# Mutating a minibinder against a durum wheat KIB1-4 beta-propeller protein

The target is the KIB1-4 beta-propeller domain-containing protein from Triticum turgidum subsp. durum.

Target sequence: MLLANVFSGCTYDGDDDRCFLVGLDGHMLLVFRKRTSIFPGVLRFDTVTRQLVPMWSIGRFAIFVGHRRCVAVDADKFPGIEPNCVYFTRHLDRSARIWKYNFNLIQVISEDVDFLEHDDQFVLVADRPFTIIHLLSSYIINMPDSQLPF

Starting binder sequence: QKFSKKEVAKNMLDAFKLLLKMAKKYLKKKKKKGKKSKKGLTAADEVLEFVAKQANGDEKKFEEKVEKEAKQ

This is the structural model for those sequences.
């Protein structure tokens, strides 16, 4: 069972920059994906104090973020998902790869999860059976709507 | 690839600046219409409006906070 309390409701349409709203453990997180950044930024919006708080950790949770989709999960419920990490896509052209930012190590590595473009979708390059990482990565990398909002 | 805390702090500051830019664009779009749309506000619109009202002028404060925390 996925702990995906919220989804993206905030899209900034400047040069592939994106901001996602994610509900996590009763908190509102803002996940930023910028074209020029090597890895996503995460801020917390405190609705009581009305302040933005930098996030140096997301604890037992993991975030998966692509160009149009973002989901958070409780990594303790899914063997194979590493907690305190953000799984993300970078450049999408004819192929794509999943990268992982680890908050503990302050490090980005490749997850060896690759996709090839076919008919306006990204198709996973992997043998069955698929892991949870494969499924969540496939979810965030693909667009249900081919028309951009801007 | 491994990063320094200073690089992470810059990444966070860049995220804050992006949010401010989005909030300013939201305000500009709202003024251009000449009336508020009472229909169809998303959660994202509400966050942008909220941030626009508060974050104006707070960038320096946020930068100082992030830099302080990066040294810890």
């Amino acid at each position: 069972m996925l702990l995906a309390n919220v989804f993206s409701g905030c899209t900034y349409d400047g040069d592939d920059d994106r901001c996602f709203l994610v509900g996590l453990d009763g908190h509102m997180l803002l996940v930023f994906r910028k074209r020029t950044s090597i890895f996503p930024g995460v801020l917390r919006f405190d609705t009581v104090t009305r302040q933005l708080v930098p996030m140096w950790s997301i604890g037992r949770f993991a975030i998966f973020v692509g160009h149009r989709r973002c989901v958070a999960v409780d990594a303790d419920k899914f063997p194979g998902i590493e907690p305190n990490c953000v799984y993300f896509t970078r450049h999408l052209d004819r192929s794509a790869r999943i990268w992982k930012y680890n908050f503990n190590l302050i490090q980005v590595i490749s997850e060896d999860v690759d996709f090839l473009e076919h008919d306006d979708q990204f198709v996973l390059v992997a043998d069955r059976p698929f892991t949870i990482i494969h499924l969540l990565s496939s979810y965030i990398i693909n667009m249900p709507d081919s028309q951009l909002p801007f | 690839q491994k990063f320094s805390k200073k690089e992470v702090a810059k990444n966070m500051l860049d995220a804050f600046k992006l949010l401010l830019k989005m909030a300013k664009k939201y305000l500009k779009k709202k003024k251009k219409k000449g009336k508020k749309s009472k229909k169809g506000l998303t959660a994202a619109d509400e966050v942008l409006e909220f941030v626009a009202k508060q974050a104006n002028g707070d960038e320096k404060k946020f930068e100082e906070k992030v830099e302080k925390e990066a040294k810890q």

All structures and outcomes here come from comparing computed predictions, and none is measured.

## M12->L

Introduced into this binder, M12->L is a predicted improvement for binding. In helix 1, methionine rests against the target's P54, M55 and W56, and leucine keeps P54 and W56. Binder V66 gains contact with target W56 while binder K5 loses it, and binder L18 and M22 leave target Y12. The shorter, less flexible leucine may fit this nonpolar patch more neatly. It is carried forward.

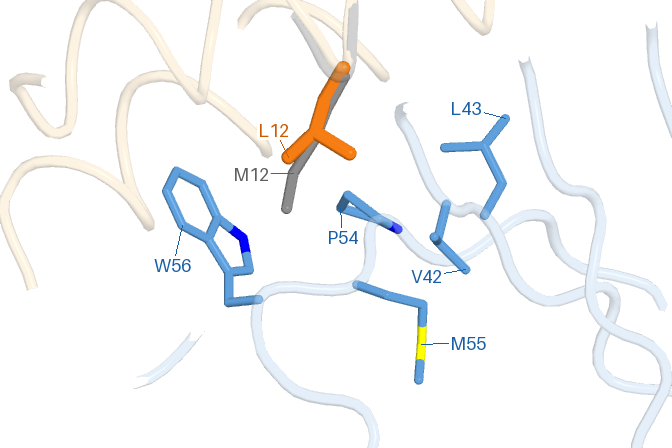
M12->L beside target P54, M55 and W56, with the old side chain gray, the new one orange and target residues blue. These views use one predicted model apiece and draw its polar contacts as dashes; some don't hold up in repeat predictions, and the text doesn't count them.

## A43->P/V66->A

For A43->P/V66->A, predicted binding moves downward from the best design so far. Proline in helix 2 only grazes target L21 and M28, as alanine does. In helix 3, trimming V66 removes its packing against target P54 and W56, and binder K65 also loses target P54. Lost packing or a helix strained by proline could be responsible. Neither mutation is kept.

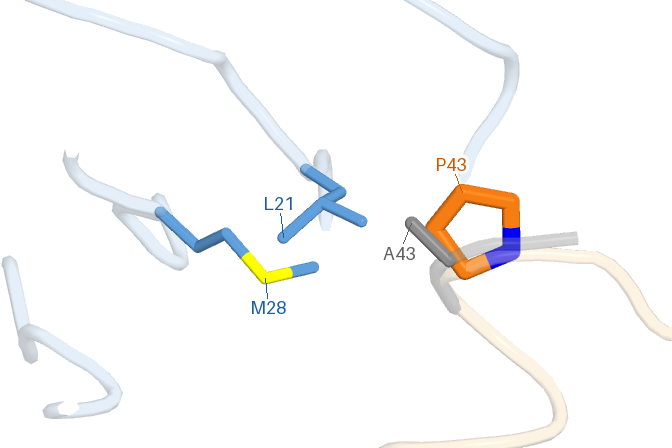
A43->P near target L21 and M28.

## Q1->V/F62->L

The Q1->V/F62->L change seems to hurt predicted binding badly, and is dropped. The binder's first residue, in a loop, keeps its backbone hydrogen bond to target V108, which needs no particular side chain. In helix 3, F62 lies against target L43 and P54, whereas leucine merely brushes target L52. Losing the ring is the likelier cause, though the pair does not isolate it.

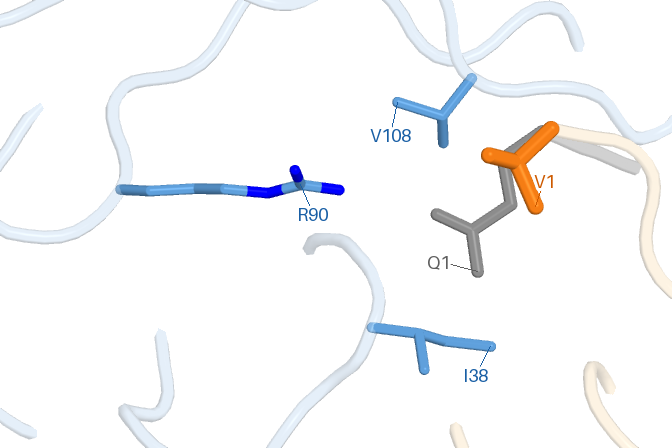
Q1->V with target I38, R90 and V108.

## K21->A

K21->A is predicted to be a neutral change for binding. This helix 1 lysine touches target C10 and hydrogen bonds to target Y12, while alanine makes no lasting contact. Those interactions appear dispensable, perhaps because an exposed hydrogen bond offers little over one to water. The best design so far keeps K21.

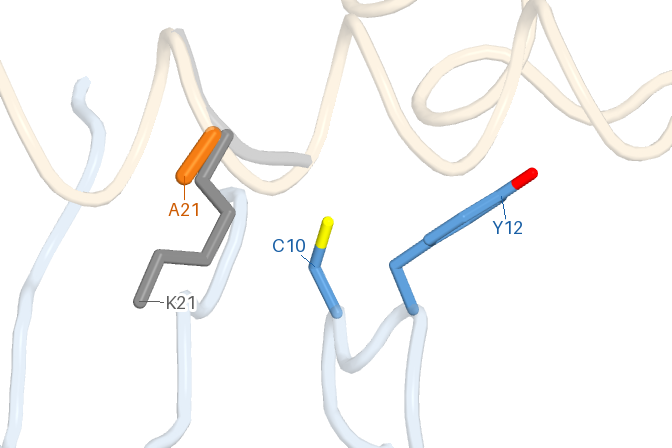
K21->A next to target C10 and Y12.

## A9->P/K21->L/M22->F

With A9->P/K21->L/M22->F, the direction of predicted binding is sharply downward, and all three helix 1 mutations are discarded. Beforehand, A9 skims target W56, K21 meets target C10 and Y12, and M22 sits against target G9 and C19. The mutant cannot be placed reliably on the target, so there are no new contacts to read. Proline may disrupt the helix, or phenylalanine may crowd the surface.

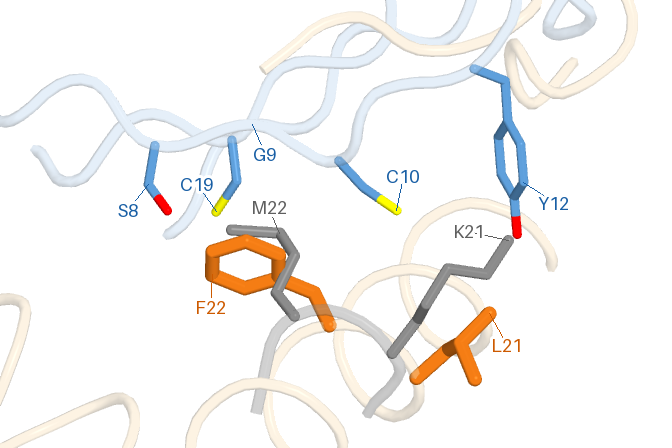
M22->F and K21->L, laid onto the earlier design's pose, near target G9, C10, Y12 and C19.

## M22->L/E69->K

The M22->L/E69->K change seems to do nothing for predicted binding. Leucine at position 22 trades target G9 and C19 for Y12. In helix 3, lysine still leans on target W56 but lacks glutamate's hydrogen bond, and binder V66 and A70 lose that ring. The two mutations could each be neutral or could cancel, and neither is adopted.

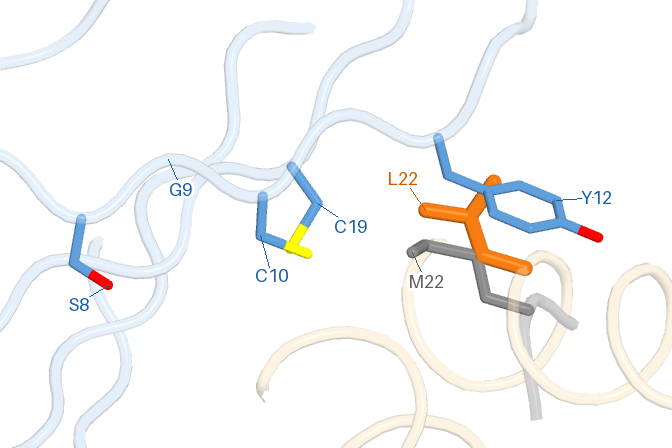
M22->L among target G9, C10, Y12 and C19.

## L48->Y/F50->I

Placed in helix 2, L48->Y/F50->I is neutral for modelled binding. L48 has no stable partner, and tyrosine reaches target F7. Isoleucine covers target F45 and R50, as F50 does, while binder V66 loses target W56. An added contact need not bring a net gain, and the best design so far stands.

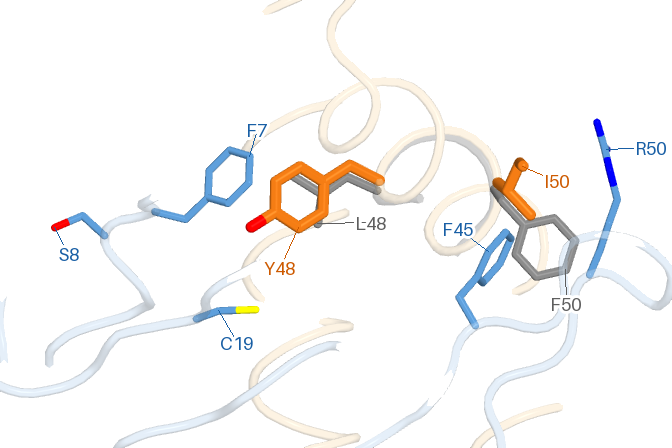
L48->Y/F50->I with target F7, F45 and R50.

## Q1->H/L18->E

Predicted binding heads downward with Q1->H/L18->E, so the pair is set aside. Histidine preserves the backbone bond to target V108. In helix 1, L18 fits against target C10, D17, F32 and K34. Glutamate keeps target F32 and forms a salt bridge with target K34, but brings its negative charge close to target D17. Binder N11 also loses its hydrogen bond to target S37. Repulsion and reduced nonpolar packing plausibly outweigh the salt bridge.

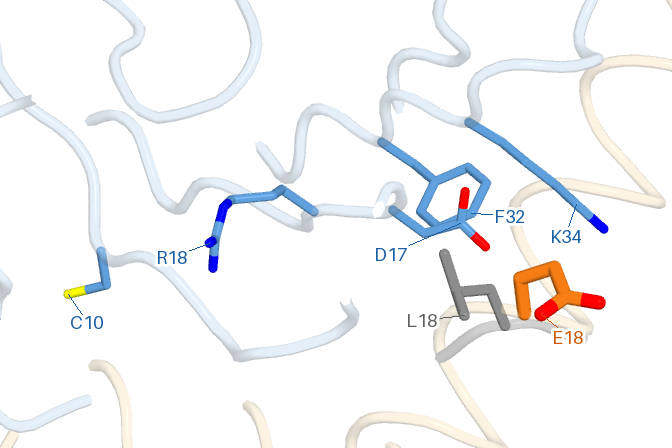
L18->E beside target D17, F32 and K34.

## M22->L/Y26->M/F50->Y

The M22->L/Y26->M/F50->Y change seems to help predicted binding, and all three are carried forward. Position 22 shifts from target G9 and C19 to R18. Further along helix 1, methionine reaches target F7, where Y26 has no consistent contact. Tyrosine at position 50 retains target F45 and R50 and adds Q51 and L52.

Elsewhere, binder A15, L19 and A43 pick up target L43, F7 and M28 respectively, though binder F16 loses target L43. Broader coverage may explain the gain, but no single mutation can claim it.

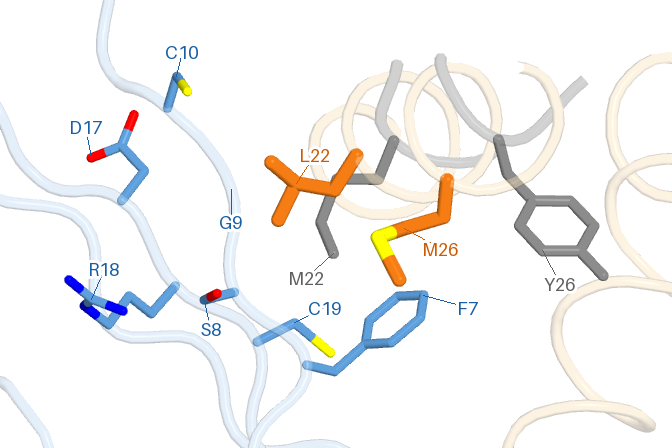
M22->L and Y26->M near target F7, G9, R18 and C19.

## L12->M/K61->E/V66->A

In the best design so far, L12->M/K61->E/V66->A is a large setback for predicted binding and is not kept. Methionine adds target L43 and M55 to leucine's contacts. In helix 3, glutamate grazes target Q51 where K61 has no steady partner, and alanine still meets target P54, as V66 does.

Binder L19, L22 and A43 lose their contacts with target F7, R18 and M28, but the contacts at the mutated sites do not explain such a drop. The mutant does undo the favorable M12->L and repeat V66->A from an earlier unfavorable pair.

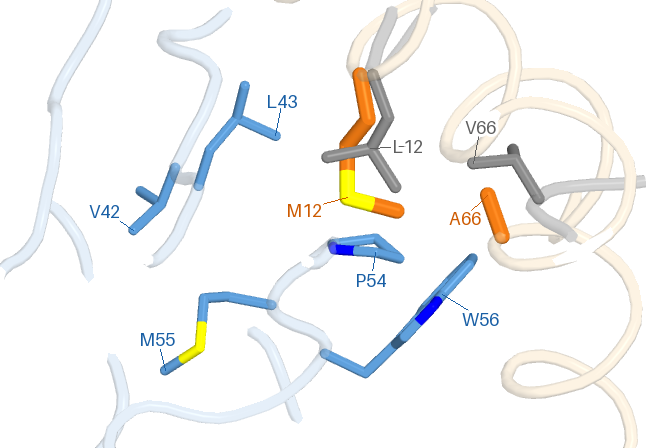
L12->M and V66->A with target L43, P54, M55 and W56.

## M26->Q/E49->V

For M26->Q/E49->V, the direction of predicted binding is upward, and both join the best design so far. Position 26 moves from target F7 to T11, a polar loop residue that may suit glutamine. In helix 2, valine gives up the salt bridge from E49 to target R50 and finds no regular partner.

Binder L22 and L48 now meet target C19, and binder V47 meets target L21, while a few other contacts lapse. This repacking may be worth more than the salt bridge, although the two mutations' shares are unknown.

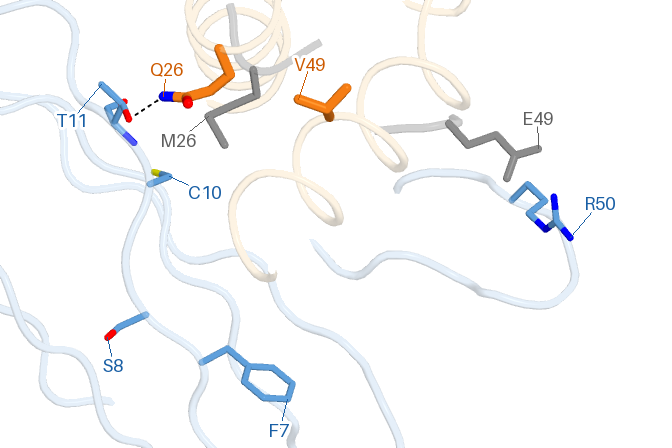
M26->Q/E49->V with target F7, T11 and R50.

## A44->L

The A44->L change seems to hurt modelled binding, so alanine stays. In helix 2 it sits against target G9, which has no side chain and allows a close approach. Leucine reaches target L21 instead, while binder V47 loses target L21 and M28 and binder L22 loses target C19. The extra bulk probably displaces neighbors that already fit.

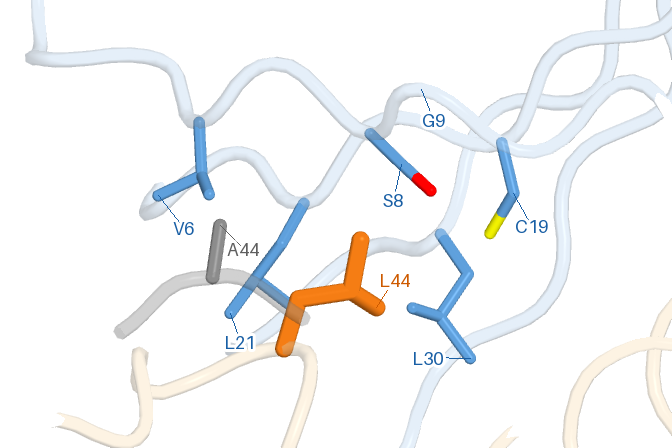
A44->L among target G9, C19 and L21.

## F62->W

Introduced alone, F62->W is a setback for predicted binding and is left out. Phenylalanine spans target L43, L52 and P54. Tryptophan holds only L43 and P54 of these, and binder A15 loses target L43. This hydrophobic strand surface appears to match the shape of a phenyl ring better than that of the larger indole.

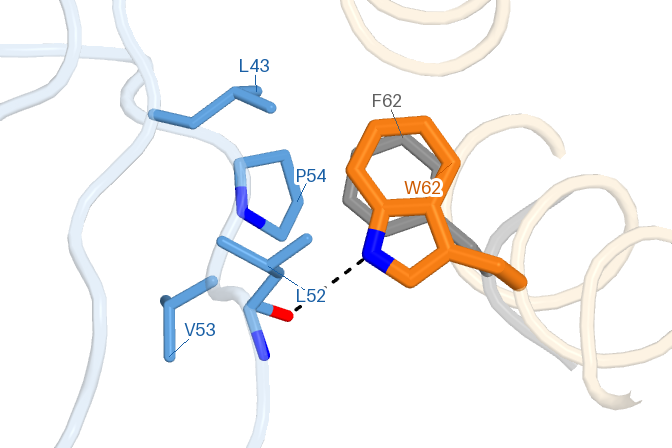
F62->W against target L43, L52 and P54.

## N11->K/A44->L

Predicted binding falls steeply with N11->K/A44->L, and neither is retained. In helix 1, N11 lies against target F39 and hydrogen bonds to its backbone. Lysine keeps both interactions, adding a hydrogen bond to target S37 and contact with target G41. Leucine exchanges target G9 for S8, C10, C19 and L21, and binder L22 again loses target C19.

Because A44->L alone costs less, lysine seems to add harm in this pairing. Its new contacts do not show why.

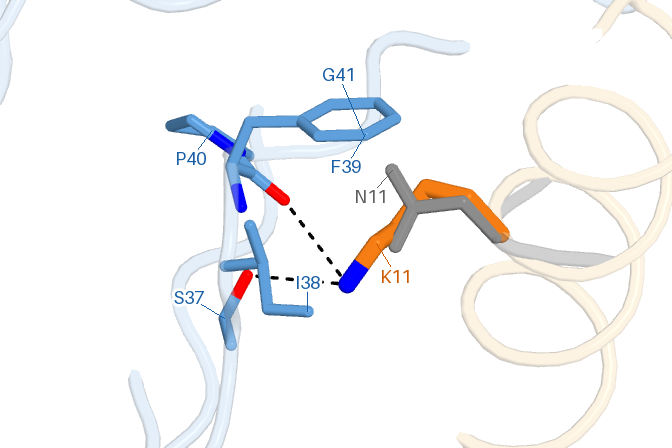
N11->K beside target S37, F39 and G41.

## A44->L/V47->I

The A44->L/V47->I change is expected to hurt binding and is not adopted. Leucine keeps target G9 and adds C10, T11 and L21. One turn along helix 2, isoleucine keeps valine's contact with target L21 but swaps target M28 for F45. Binder L22 and L48 both lose target C19. Every mutant carrying L44 separates binder L22 from target C19, which suggests crowding that isoleucine does not relieve.

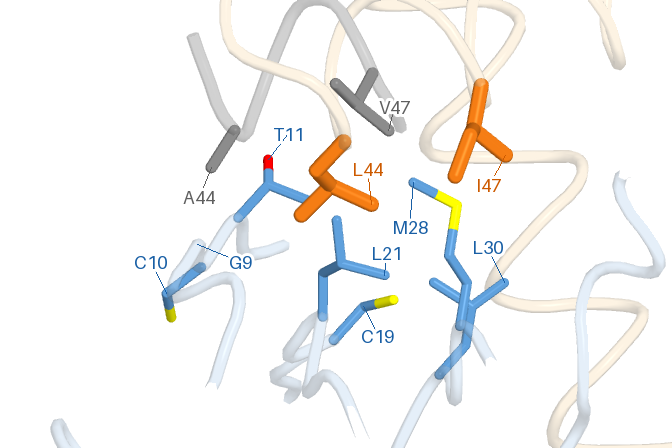
A44->L/V47->I near target G9, C19, L21 and M28.

## F16->Y/L19->Y/F62->L

Together, F16->Y/L19->Y/F62->L is a major setback for predicted binding and is discarded. In helix 1, Y16 keeps target L52 and adds L43, while Y19 meets the same target L30, F32 and L52 as leucine. L62 keeps only target P54, giving up L43 and L52. Binder L12 and A15 lose target P54 and L43 respectively.

Burying hydroxyl groups on a nonpolar surface may be costly. F62->L is also suspect, since both mutants containing it fare far worse, but it is never tested alone.

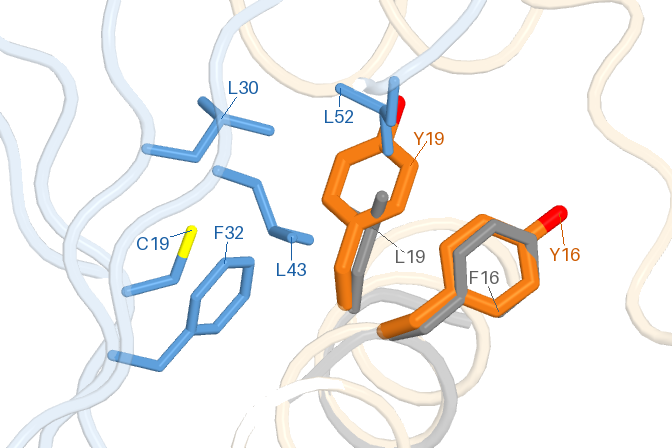
F16->Y and L19->Y with target L30, F32, L43 and L52.

## The resulting design: M12->L/M22->L/Y26->Q/E49->V/F50->Y

The best design overall is the one reached with M26->Q/E49->V. It is predicted to bind far better than the starting binder, and its interface is modelled with confidence.

Final binder sequence: QKFSKKEVAKNLLDAFKLLLKLAKKQLKKKKKKGKKSKKGLTAADEVLVYVAKQANGDEKKFEEKVEKEAKQ

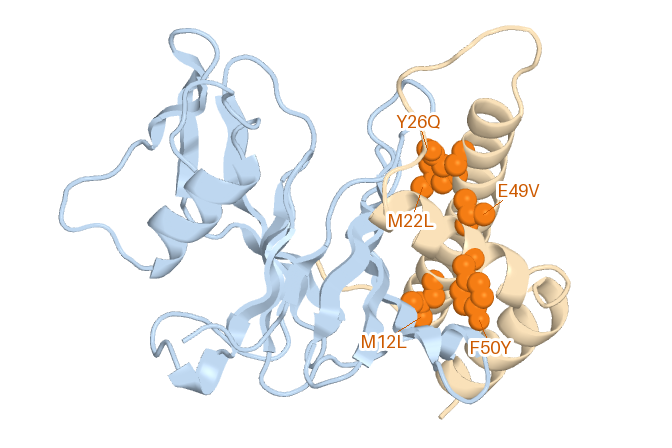
The whole final complex, with the target pale blue, the binder pale orange and side chains that differ from the start as orange spheres.

## What this target wants from a binder

The predictions favor closely fitted hydrophobic side chains over the target's F32, L43, L52, P54 and W56. Binder L12, A15, F16, L19, F62 and V66 cover this surface. The clearest preferences are leucine over methionine at position 12 and phenylalanine over tryptophan at 62. Near target G9, C19 and L21, the favored arrangement is a small A44 that leaves room for binder L22, V47 and L48.

Around the edges, the best model has binder F3 against target I38, F39, I106 and V108, and hydrogen bonds from binder N11, Y50 and E69 to target F39, R50 and W56 respectively. Binder Q26 meets target T11. Support for L22, Q26, V49 and Y50 in the binder comes only from combined mutations.

The predictions disfavor extra bulk at binder positions 44 and 62. With less certainty, because the mutations come in groups, they also argue against shrinking F62 or V66, proline in the helices, lysine at 11, tyrosines at 16 and 19, and a negative charge at 18 beside target D17.